The target is an HPr domain-containing protein from Eubacteriales, possibly a single domain of it: MKKTMNIRFESVDMVEKFSREIADFKGEFDLISGRKTIDARSFLGIFSLDLSRPLVLNAVTDDARAFDVFSYYQV

The starting binder is an antibody Fv: VH: QVQLVQSGAEVKKPGASVKVSCKASGYTFTSSLINWMRQAPGQGLEWMGWISPNNGWTTYADKFQGRVTFTLDTSISTAYMELSRLRSDDTAVYYCARLEYDEDELREYWGQGTLVTVSS VL: DVVMTQSPLSLPVTLGQPASISCRSSQSLPESDPNGNLHWYLQKPGQSPQLLIYLVSNRSSGVPDRFSGSGSGTDFTLKISRVEAEDVGVYYCMQQYFFRATFGQGTKLEIK

Predicted complex (target, then binder):
Amino acid sequence: MKKTMNIRFESVDMVEKFSREIADFKGEFDLISGRKTIDARSFLGIFSLDLSRPLVLNAVTDDARAFDVFSYYQV
Amino acid sequence: QVQLVQSGAEVKKPGASVKVSCKASGYTFTSSLINWMRQAPGQGLEWMGWISPNNGWTTYADKFQGRVTFTLDTSISTAYMELSRLRSDDTAVYYCARLEYDEDELREYWGQGTLVTVSS
Amino acid sequence: DVVMTQSPLSLPVTLGQPASISCRSSQSLPESDPNGNLHWYLQKPGQSPQLLIYLVSNRSSGVPDRFSGSGSGTDFTLKISRVEAEDVGVYYCMQQYFFRATFGQGTKLEIK
């Protein structure tokens, strides 16, 4: 199942929480800012994005519980 | 080319503060993270923290929490590290480094270092 | 707190021979996936440190292919297939965990 959503991080703590949660799900997860696409599991990749603006999350996963978790970050 | 040029050596007394500058050139300042490290004479590298030019977020190593402040002046592409309540064991060379991670490639550019000597 | 332990701390090597430096973390972090968040730095005499290997095994631009990195979990290794005179200096590993980093204590490589 593939879904796209807009997300936003408002603190360092939110980024850390997201990173811990996404590690537990099977699937492919990309974060997009402008032309830049990074693996959402890559902390260096996340750190390289402009986190002052909303990001696009592309998620490909069979675990529907992942989308409930991601809704916390959705804007 | 990308360069980080730091301010010159300083001699301080215990209890004073020091502010080290790190001026970036040859690249867009806001697209990179700035690390601060130090190295006491004859010792290894010690990480002090990060600042993000994008949003001003900072993380300080626990050892320096409450004594160190990172700031930016984006108009002159310059990062600053200020360390207060100096002690003799703060004598070290202080480095800034620009971390850049783009398209799965990590690049790092280091300043030349700034010697800070704390003595009575 | 993550502690990075390097061994050996002093590494005398005959020119042209291989060298190996070990770095061990006190714990395997959630970000320590197969690629890891572990980097290697070289500080040549009188110079600022320079990035050598990033994310366990990727050579930084301009780094000769005689340098290689490997490892996972808590154990990481830097290898030099044939030591040259320009390789003299102190080697540091550094592990990142989210927005925090920790250096190993360093390994001084010198030609005997």

Binder residues carry H: for the heavy chain or L: for the light, numbered sequentially along each; target residues have no prefix. All structures and binding outcomes here come from computation rather than measurement.

The site centres on a hydrophobic helical patch of Phe43, Leu44 and Phe47, with Val12 and Val15 alongside. In the starting model, H:Leu33 and H:Trp50 cover Phe47, L:Phe99 spans both valines and both phenylalanines, and H:Tyr101 lies against Leu44 and Gly45. Charged residues border the patch, including Glu16, Arg20, Asp50 and Lys36, which forms a salt bridge with H:Asp102.

Each mutant is built on the incumbent, the best design so far, and replaces it only if predicted to bind better.

## Mutant 1

For H:L99E with L:F98R, the takeaway is that predicted binding holds steady. In CDR-H3, glutamate only grazes the Leu44 that leucine covered. In CDR-L3, arginine keeps Glu16, gives up packing against Ser19, Arg20 and Phe43, and brings its positive charge near Arg20. L:Phe99 also loses Val12, while L:Ser32 gains Ala23. These mostly unfavorable changes do not explain the tie.

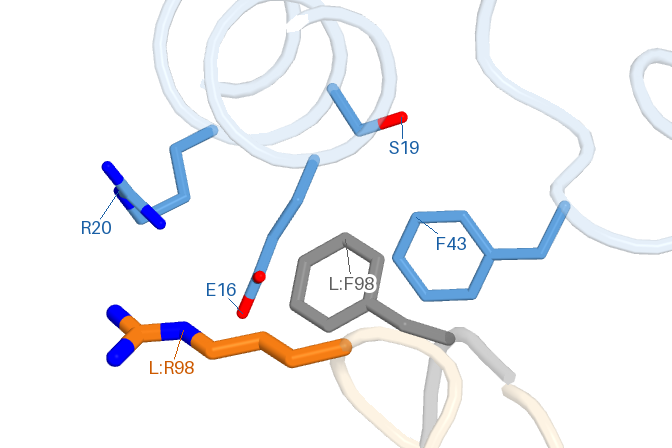
L:F98R beside Glu16, Ser19, Arg20 and Phe43, with the old side chain gray, the new one orange and target residues blue. Dashes in these pictures mark polar contacts in a single prediction; some don't hold up in repeat predictions, and the text doesn't count them.

## Mutant 2

H:L33Y and H:Y101N make the binder bind worse in the model. Tyrosine in CDR-H1 still meets Phe47. Asparagine in CDR-H3 reaches Ser48 but loses Leu44, Gly45 and a backbone hydrogen bond to Lys36. Removing the ring from that helical surface is the likelier cost.

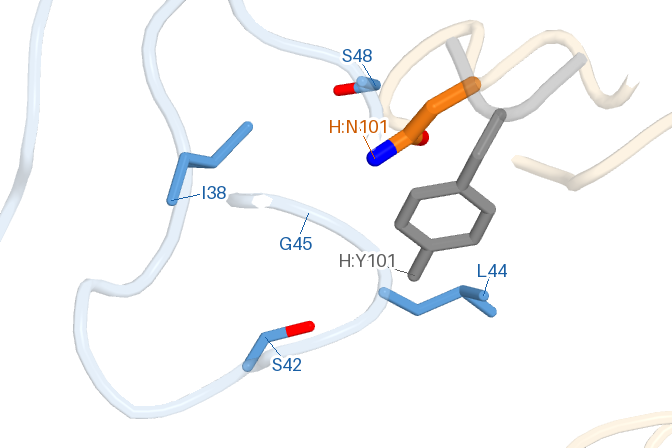
H:Y101N with Leu44, Gly45 and Ser48.

## Mutant 3

With H:S32Y and H:E105I, the binder is expected to bind much like the incumbent. Neither position, in CDR-H1 and CDR-H3 respectively, touches the target consistently before or after, which probably explains why such large chemical changes are tolerated.

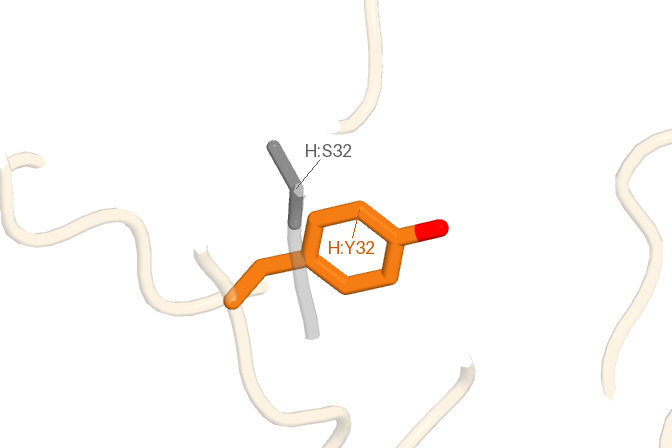
H:S32Y, with no target residue close enough to draw.

## Mutant 4

The computed affinity of the H:L33I, H:W57F mutant falls sharply. In the incumbent, H:Leu33 meets Phe47, and H:Trp57 in CDR-H2 covers Phe9 through Val12 plus Leu51. The mutant cannot be placed reliably, so its contacts are unknown. A smaller ring may cover too little, or isoleucine's branching may fit poorly.

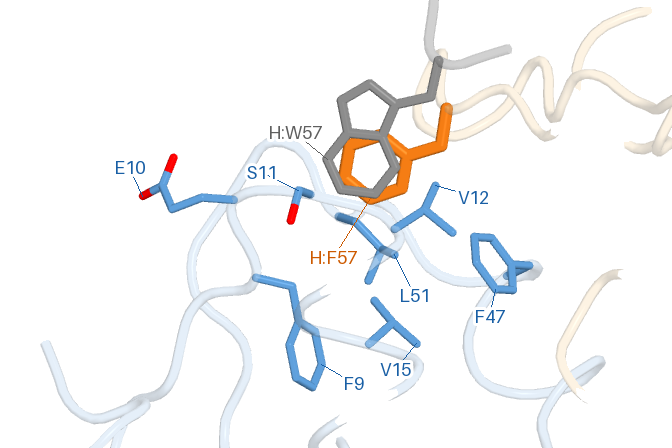
H:W57F with Phe9, Glu10, Ser11, Val12 and Leu51.

## Mutant 5

Against the incumbent, H:P53S with L:P34N likely wins on predicted binding. Neither proline had a stable contact. L:Asn34 in CDR-L1 now rests against Arg41, and although H:Ser53 stays off the target, its neighbor H:Asn54 gains a hydrogen bond to the Leu49 backbone. Proline restricts the backbone, so its removal may let either loop settle closer. Both substitutions carry forward.

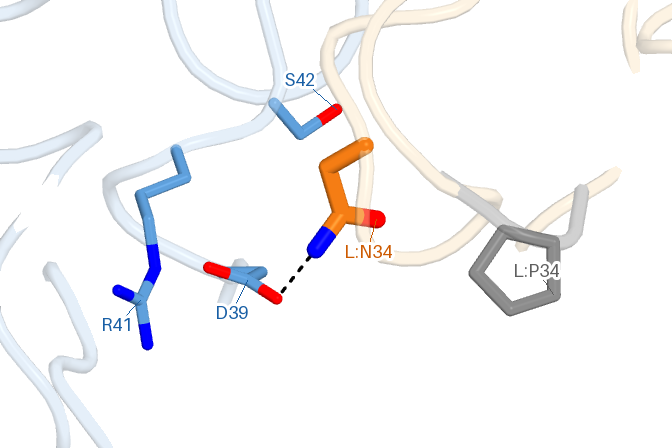
L:P34N near Asp39, Arg41 and Ser42, with the old binder laid onto the new pose.

## Mutant 6

The H:W50L, L:Q96W mutant is predicted to lose affinity. The incumbent's H:Trp50 touches Val12, Phe43 and Phe47, and L:Gln96 in CDR-L3 touches Phe43. Neither replacement holds a contact, presumably leaving the hydrophobic patch less well covered. L:Asp33 also approaches the like-charged Asp39.

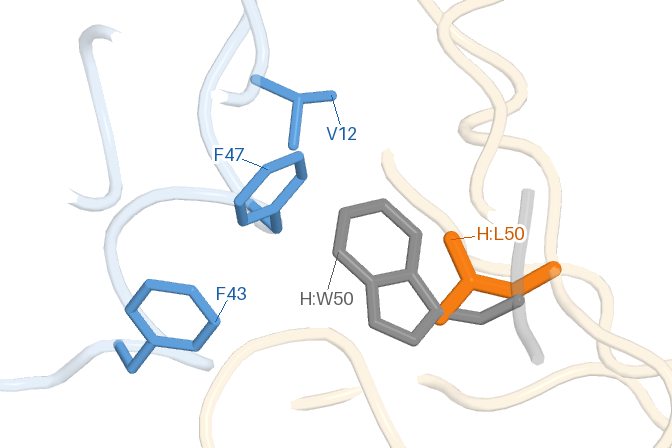
H:W50L with Val12, Phe43 and Phe47.

## Mutant 7

For H:Y101R with L:D33F, modelled binding deteriorates greatly. Arginine abandons Leu44 and Gly45 and merely brushes Ser42, though H:Leu99 closes on Leu44. In CDR-L1, phenylalanine adds only faint contacts with Ser19 and Ala23 to a faint one with Arg41. A flexible, charged chain seems a poor substitute for tyrosine's flat face.

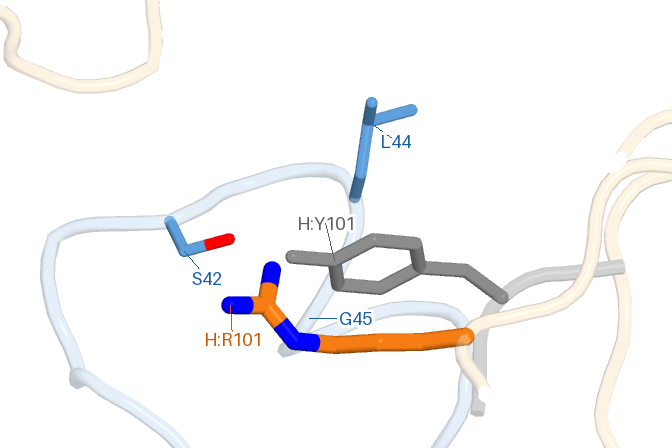
H:Y101R with Ser42, Leu44 and Gly45.

## Mutant 8

H:S31N and H:L99W make little difference to predicted binding. In CDR-H1, asparagine skims Phe47 through Asp50, where serine skimmed only Ser48. Tryptophan firms up a marginal contact with Leu44. Since H:Tyr101 already covers that residue, more bulk may add little. Neither substitution is kept.

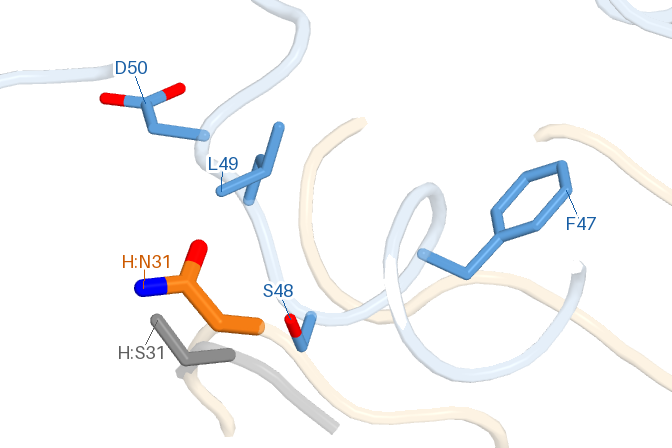
H:S31N with Phe47, Ser48, Leu49 and Asp50.

## Mutant 9

With H:L33V and L:F99W, the binder is expected to bind far more loosely. The shorter valine keeps Phe47 but no longer reaches Phe43. Tryptophan retains all four hydrophobic partners of L:Phe99 and loses Glu16. So large a penalty for modest contact changes suggests that this region is sensitive to exact shape.

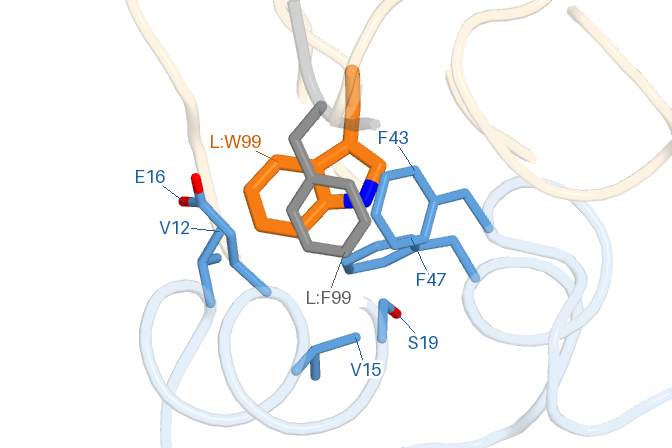
L:F99W with Val12, Val15, Glu16, Phe43 and Phe47.

## Mutant 10

The computed affinity of the H:N55V, L:P30K mutant increases. In CDR-H2, asparagine hardly reached Leu51, whereas valine sits against Leu51 and Ser52, plausibly a better match for the nonpolar leucine. L:Lys30, like the proline before it, has no lasting contact.

Nearby, H:Ser31 settles against Ser48 and takes over the hydrogen bond to the Leu49 backbone from H:Asn54, which now bonds to Asp50. L:Phe98 loses Ser19. Both substitutions join the incumbent.

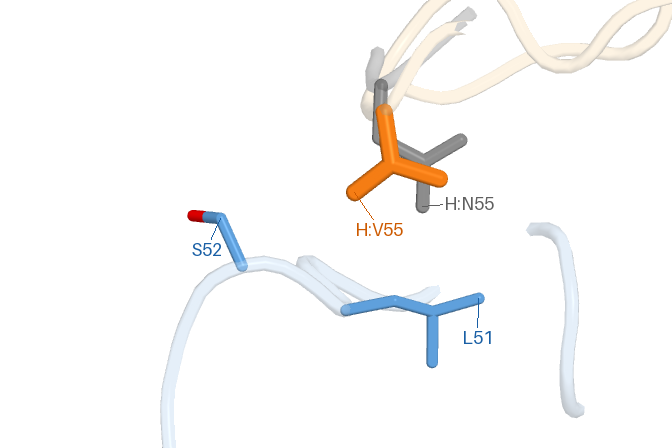
H:N55V with Leu51 and Ser52.

## Mutant 11

Against the incumbent, H:S52I with L:S32N likely loses on predicted binding. Isoleucine in CDR-H2 engages Phe47 more fully, but H:Leu33 loses that ring and H:Ser31 loses Ser48 and Leu49, which suggests crowding. In CDR-L1, asparagine stays against Arg41 without serine's hydrogen bond.

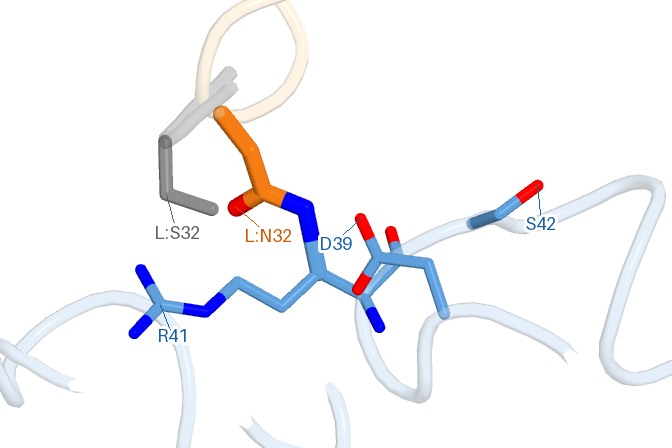
L:S32N with Asp39, Arg41 and Ser42.

## Mutant 12

The H:S32Y, H:Y101D mutant is predicted to lose much of its affinity. H:Tyr32 grazes Phe47 just as serine did. Aspartate leaves Leu44 and Gly45 for glancing contacts with Lys36 and Ser48, and both the H:Asp102 salt bridge and the H:Ser31 hydrogen bond disappear. Asparagine, arginine and aspartate have now each replaced H:Tyr101 in a losing pair, suggesting that its ring matters.

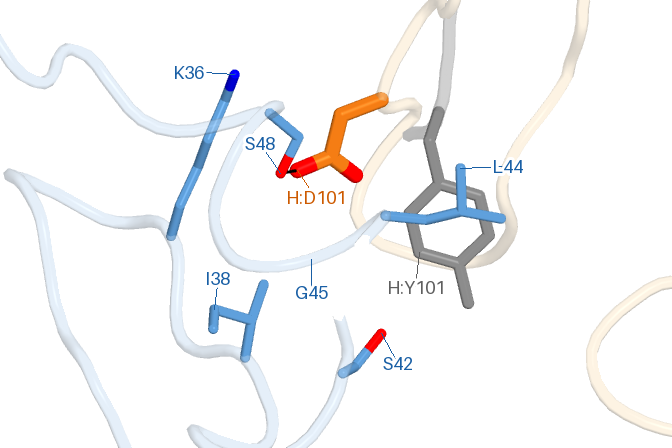
H:Y101D with Lys36, Leu44, Gly45 and Ser48.

## Mutant 13

For L:E31D with L:Q96F, the takeaway is that predicted binding improves. Aspartate in CDR-L1 merely drops a faint contact with Arg41. Phenylalanine meets both Phe43 and Leu44, where glutamine met only Phe43, and placing a nonpolar ring on this patch is the likelier source of the gain.

Elsewhere, H:Trp57 gains Phe47 and L:Phe98 gains Glu16 and Ser19, while H:Leu106 and L:Leu55 release Leu44 and L:Phe99 releases Ser19. Both substitutions carry forward.

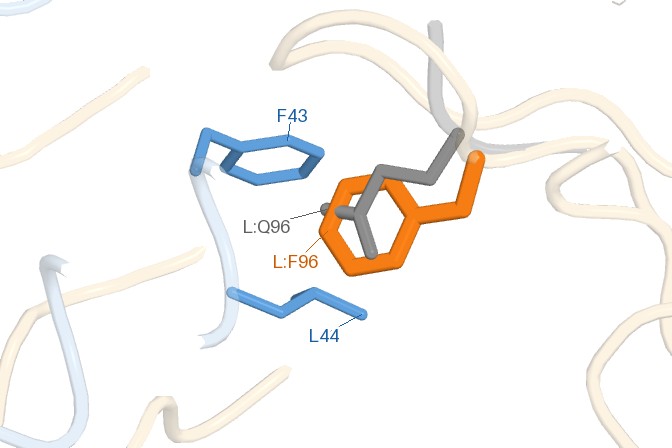
L:Q96F with Phe43 and Leu44.

## Mutant 14

H:T58Q and L:F96D make the binder bind far worse in the model. Glutamine in CDR-H2 brushes Val12, as threonine did. Aspartate keeps Phe43 but loses Leu44, and probably pays to shed water beside a nonpolar surface. H:Ser31 and H:Ser52 also lose their hold, and gains elsewhere, such as H:Leu99 on Leu44, do not compensate.

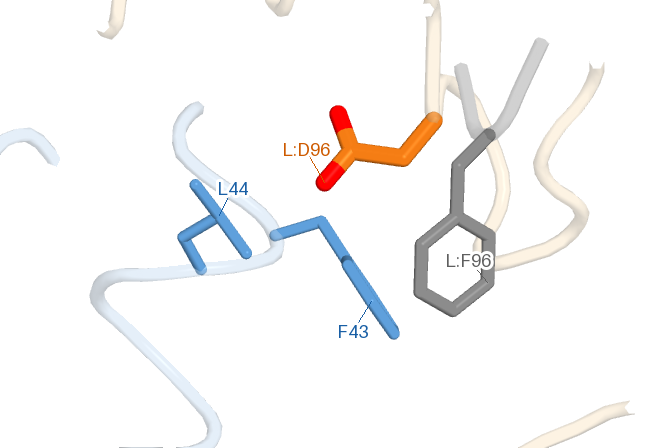
L:F96D with Phe43 and Leu44.

## Mutant 15

With H:V55N and L:F96L, the binder is expected to bind much more loosely. The restored asparagine loses Ser52 and scarcely reaches Leu51. Leucine, though hydrophobic, meets Phe43 without Leu44. H:Ser31 and H:Ser52 again lose contacts, and either substitution could be responsible.

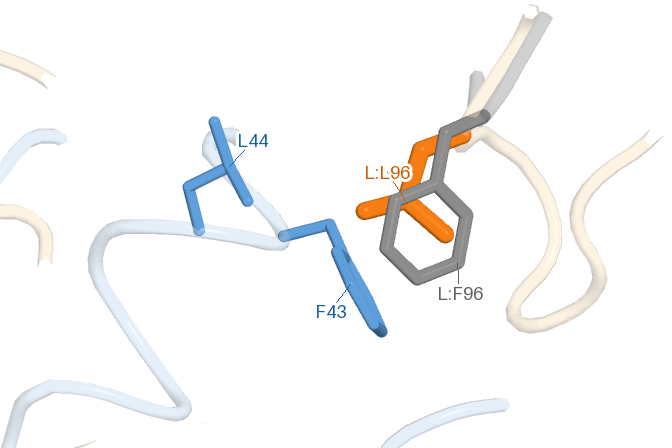
L:F96L with Phe43 and Leu44.

## Mutant 16

The computed affinity of the H:S32Y, H:V55N mutant drops steeply. Tyrosine loses a faint contact with Phe47, and asparagine again only skims Leu51. H:Ser31 loses its hydrogen bond, while H:Ser52 and H:Asn54 lose packing against Phe47 and Asp50 respectively. H:S32Y was tolerated in mutant 3, so suspicion falls on losing valine, although that earlier background was different.

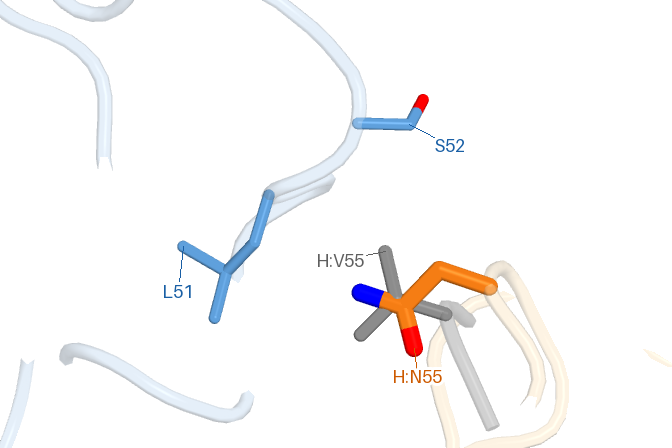
H:V55N with Leu51 and Ser52.

## Mutant 17

Against the incumbent, H:S31G with H:W50K likely loses heavily on predicted binding. No dependable pose emerges, so only the old contacts offer clues. Glycine removes the side chain at a position that held Ser48 and Leu49, and lysine puts a charge where tryptophan covered Val12 and Phe47. Both changes could hurt.

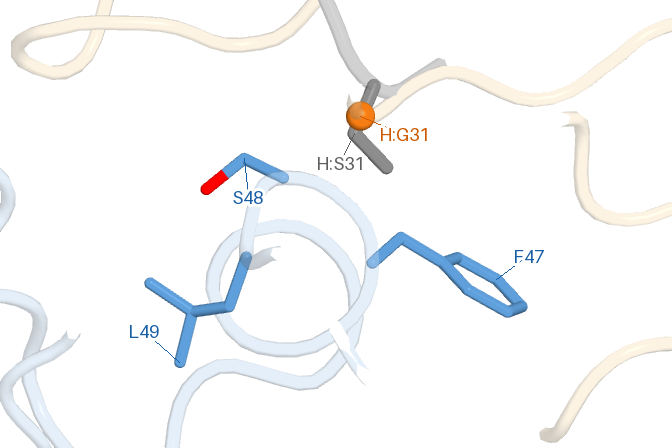
H:S31G with Phe47, Ser48 and Leu49.

## Mutant 18

The H:N54D, L:F96T mutant is predicted to lose a great deal of affinity. Asparagine made hydrogen bonds to Asp50 and the Leu51 backbone; aspartate loses both and probably repels Asp50. The small threonine leaves Leu44 and hardly reaches Phe43. A salt bridge forms between L:Asp33 and Arg41, but the one to Lys36 breaks.

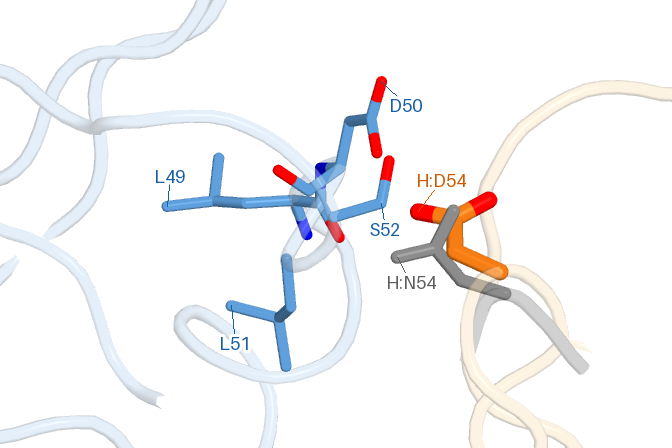
H:N54D with Leu49, Asp50, Leu51 and Ser52.

## The final design and what the target wants

The best design is mutant 13, which carries H:P53S, H:N55V, L:P30K, L:E31D, L:P34N and L:Q96F. It is predicted to bind far better than the starting Fv, with a confidently modelled interface.

Its sequence is: VH: QVQLVQSGAEVKKPGASVKVSCKASGYTFTSSLINWMRQAPGQGLEWMGWISSNVGWTTYADKFQGRVTFTLDTSISTAYMELSRLRSDDTAVYYCARLEYDEDELREYWGQGTLVTVSS VL: DVVMTQSPLSLPVTLGQPASISCRSSQSLKDSDNNGNLHWYLQKPGQSPQLLIYLVSNRSSGVPDRFSGSGSGTDFTLKISRVEAEDVGVYYCMQFYFFRATFGQGTKLEIK

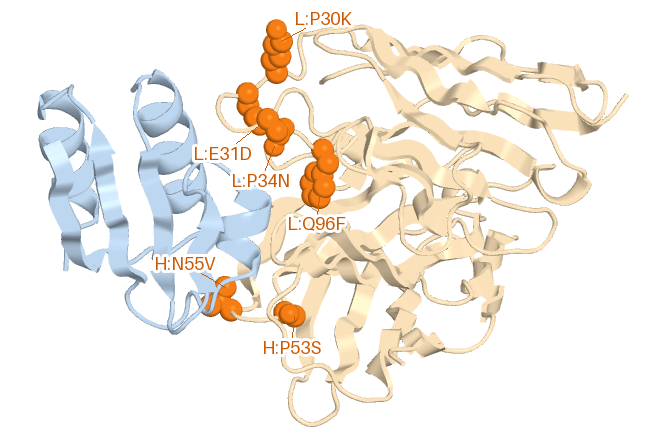
The whole final complex, with the target pale blue, the binder pale orange and side chains that differ from the start as orange spheres.

The predictions favor closely fitted, mostly aromatic cover for the hydrophobic patch: L:Phe96 on Phe43 and Leu44, H:Tyr101 on Leu44 and Gly45, and H:Trp50, H:Trp57 and L:Phe99 around Val12 and Phe47, with H:Leu33 also on Phe47.

Along the Leu49 to Ser52 loop, they favor neutral hydrogen-bonding side chains at H:Ser31 and H:Asn54 and a compact nonpolar one at H:Val55, with a small H:Ser52 nearby. At the edges, H:Asp102 pairs with Lys36, and L:Phe98 covers Glu16, Ser19 and Arg20, though the latter position appears more tolerant.

They disfavor charges on the hydrophobic patch, an acid facing Asp50, and smaller replacements for the central aromatics. Even conservative changes there accompany large predicted losses, and extra bulk is no guarantee of a gain. Because every mutant changes two residues, each single-position preference remains an inference.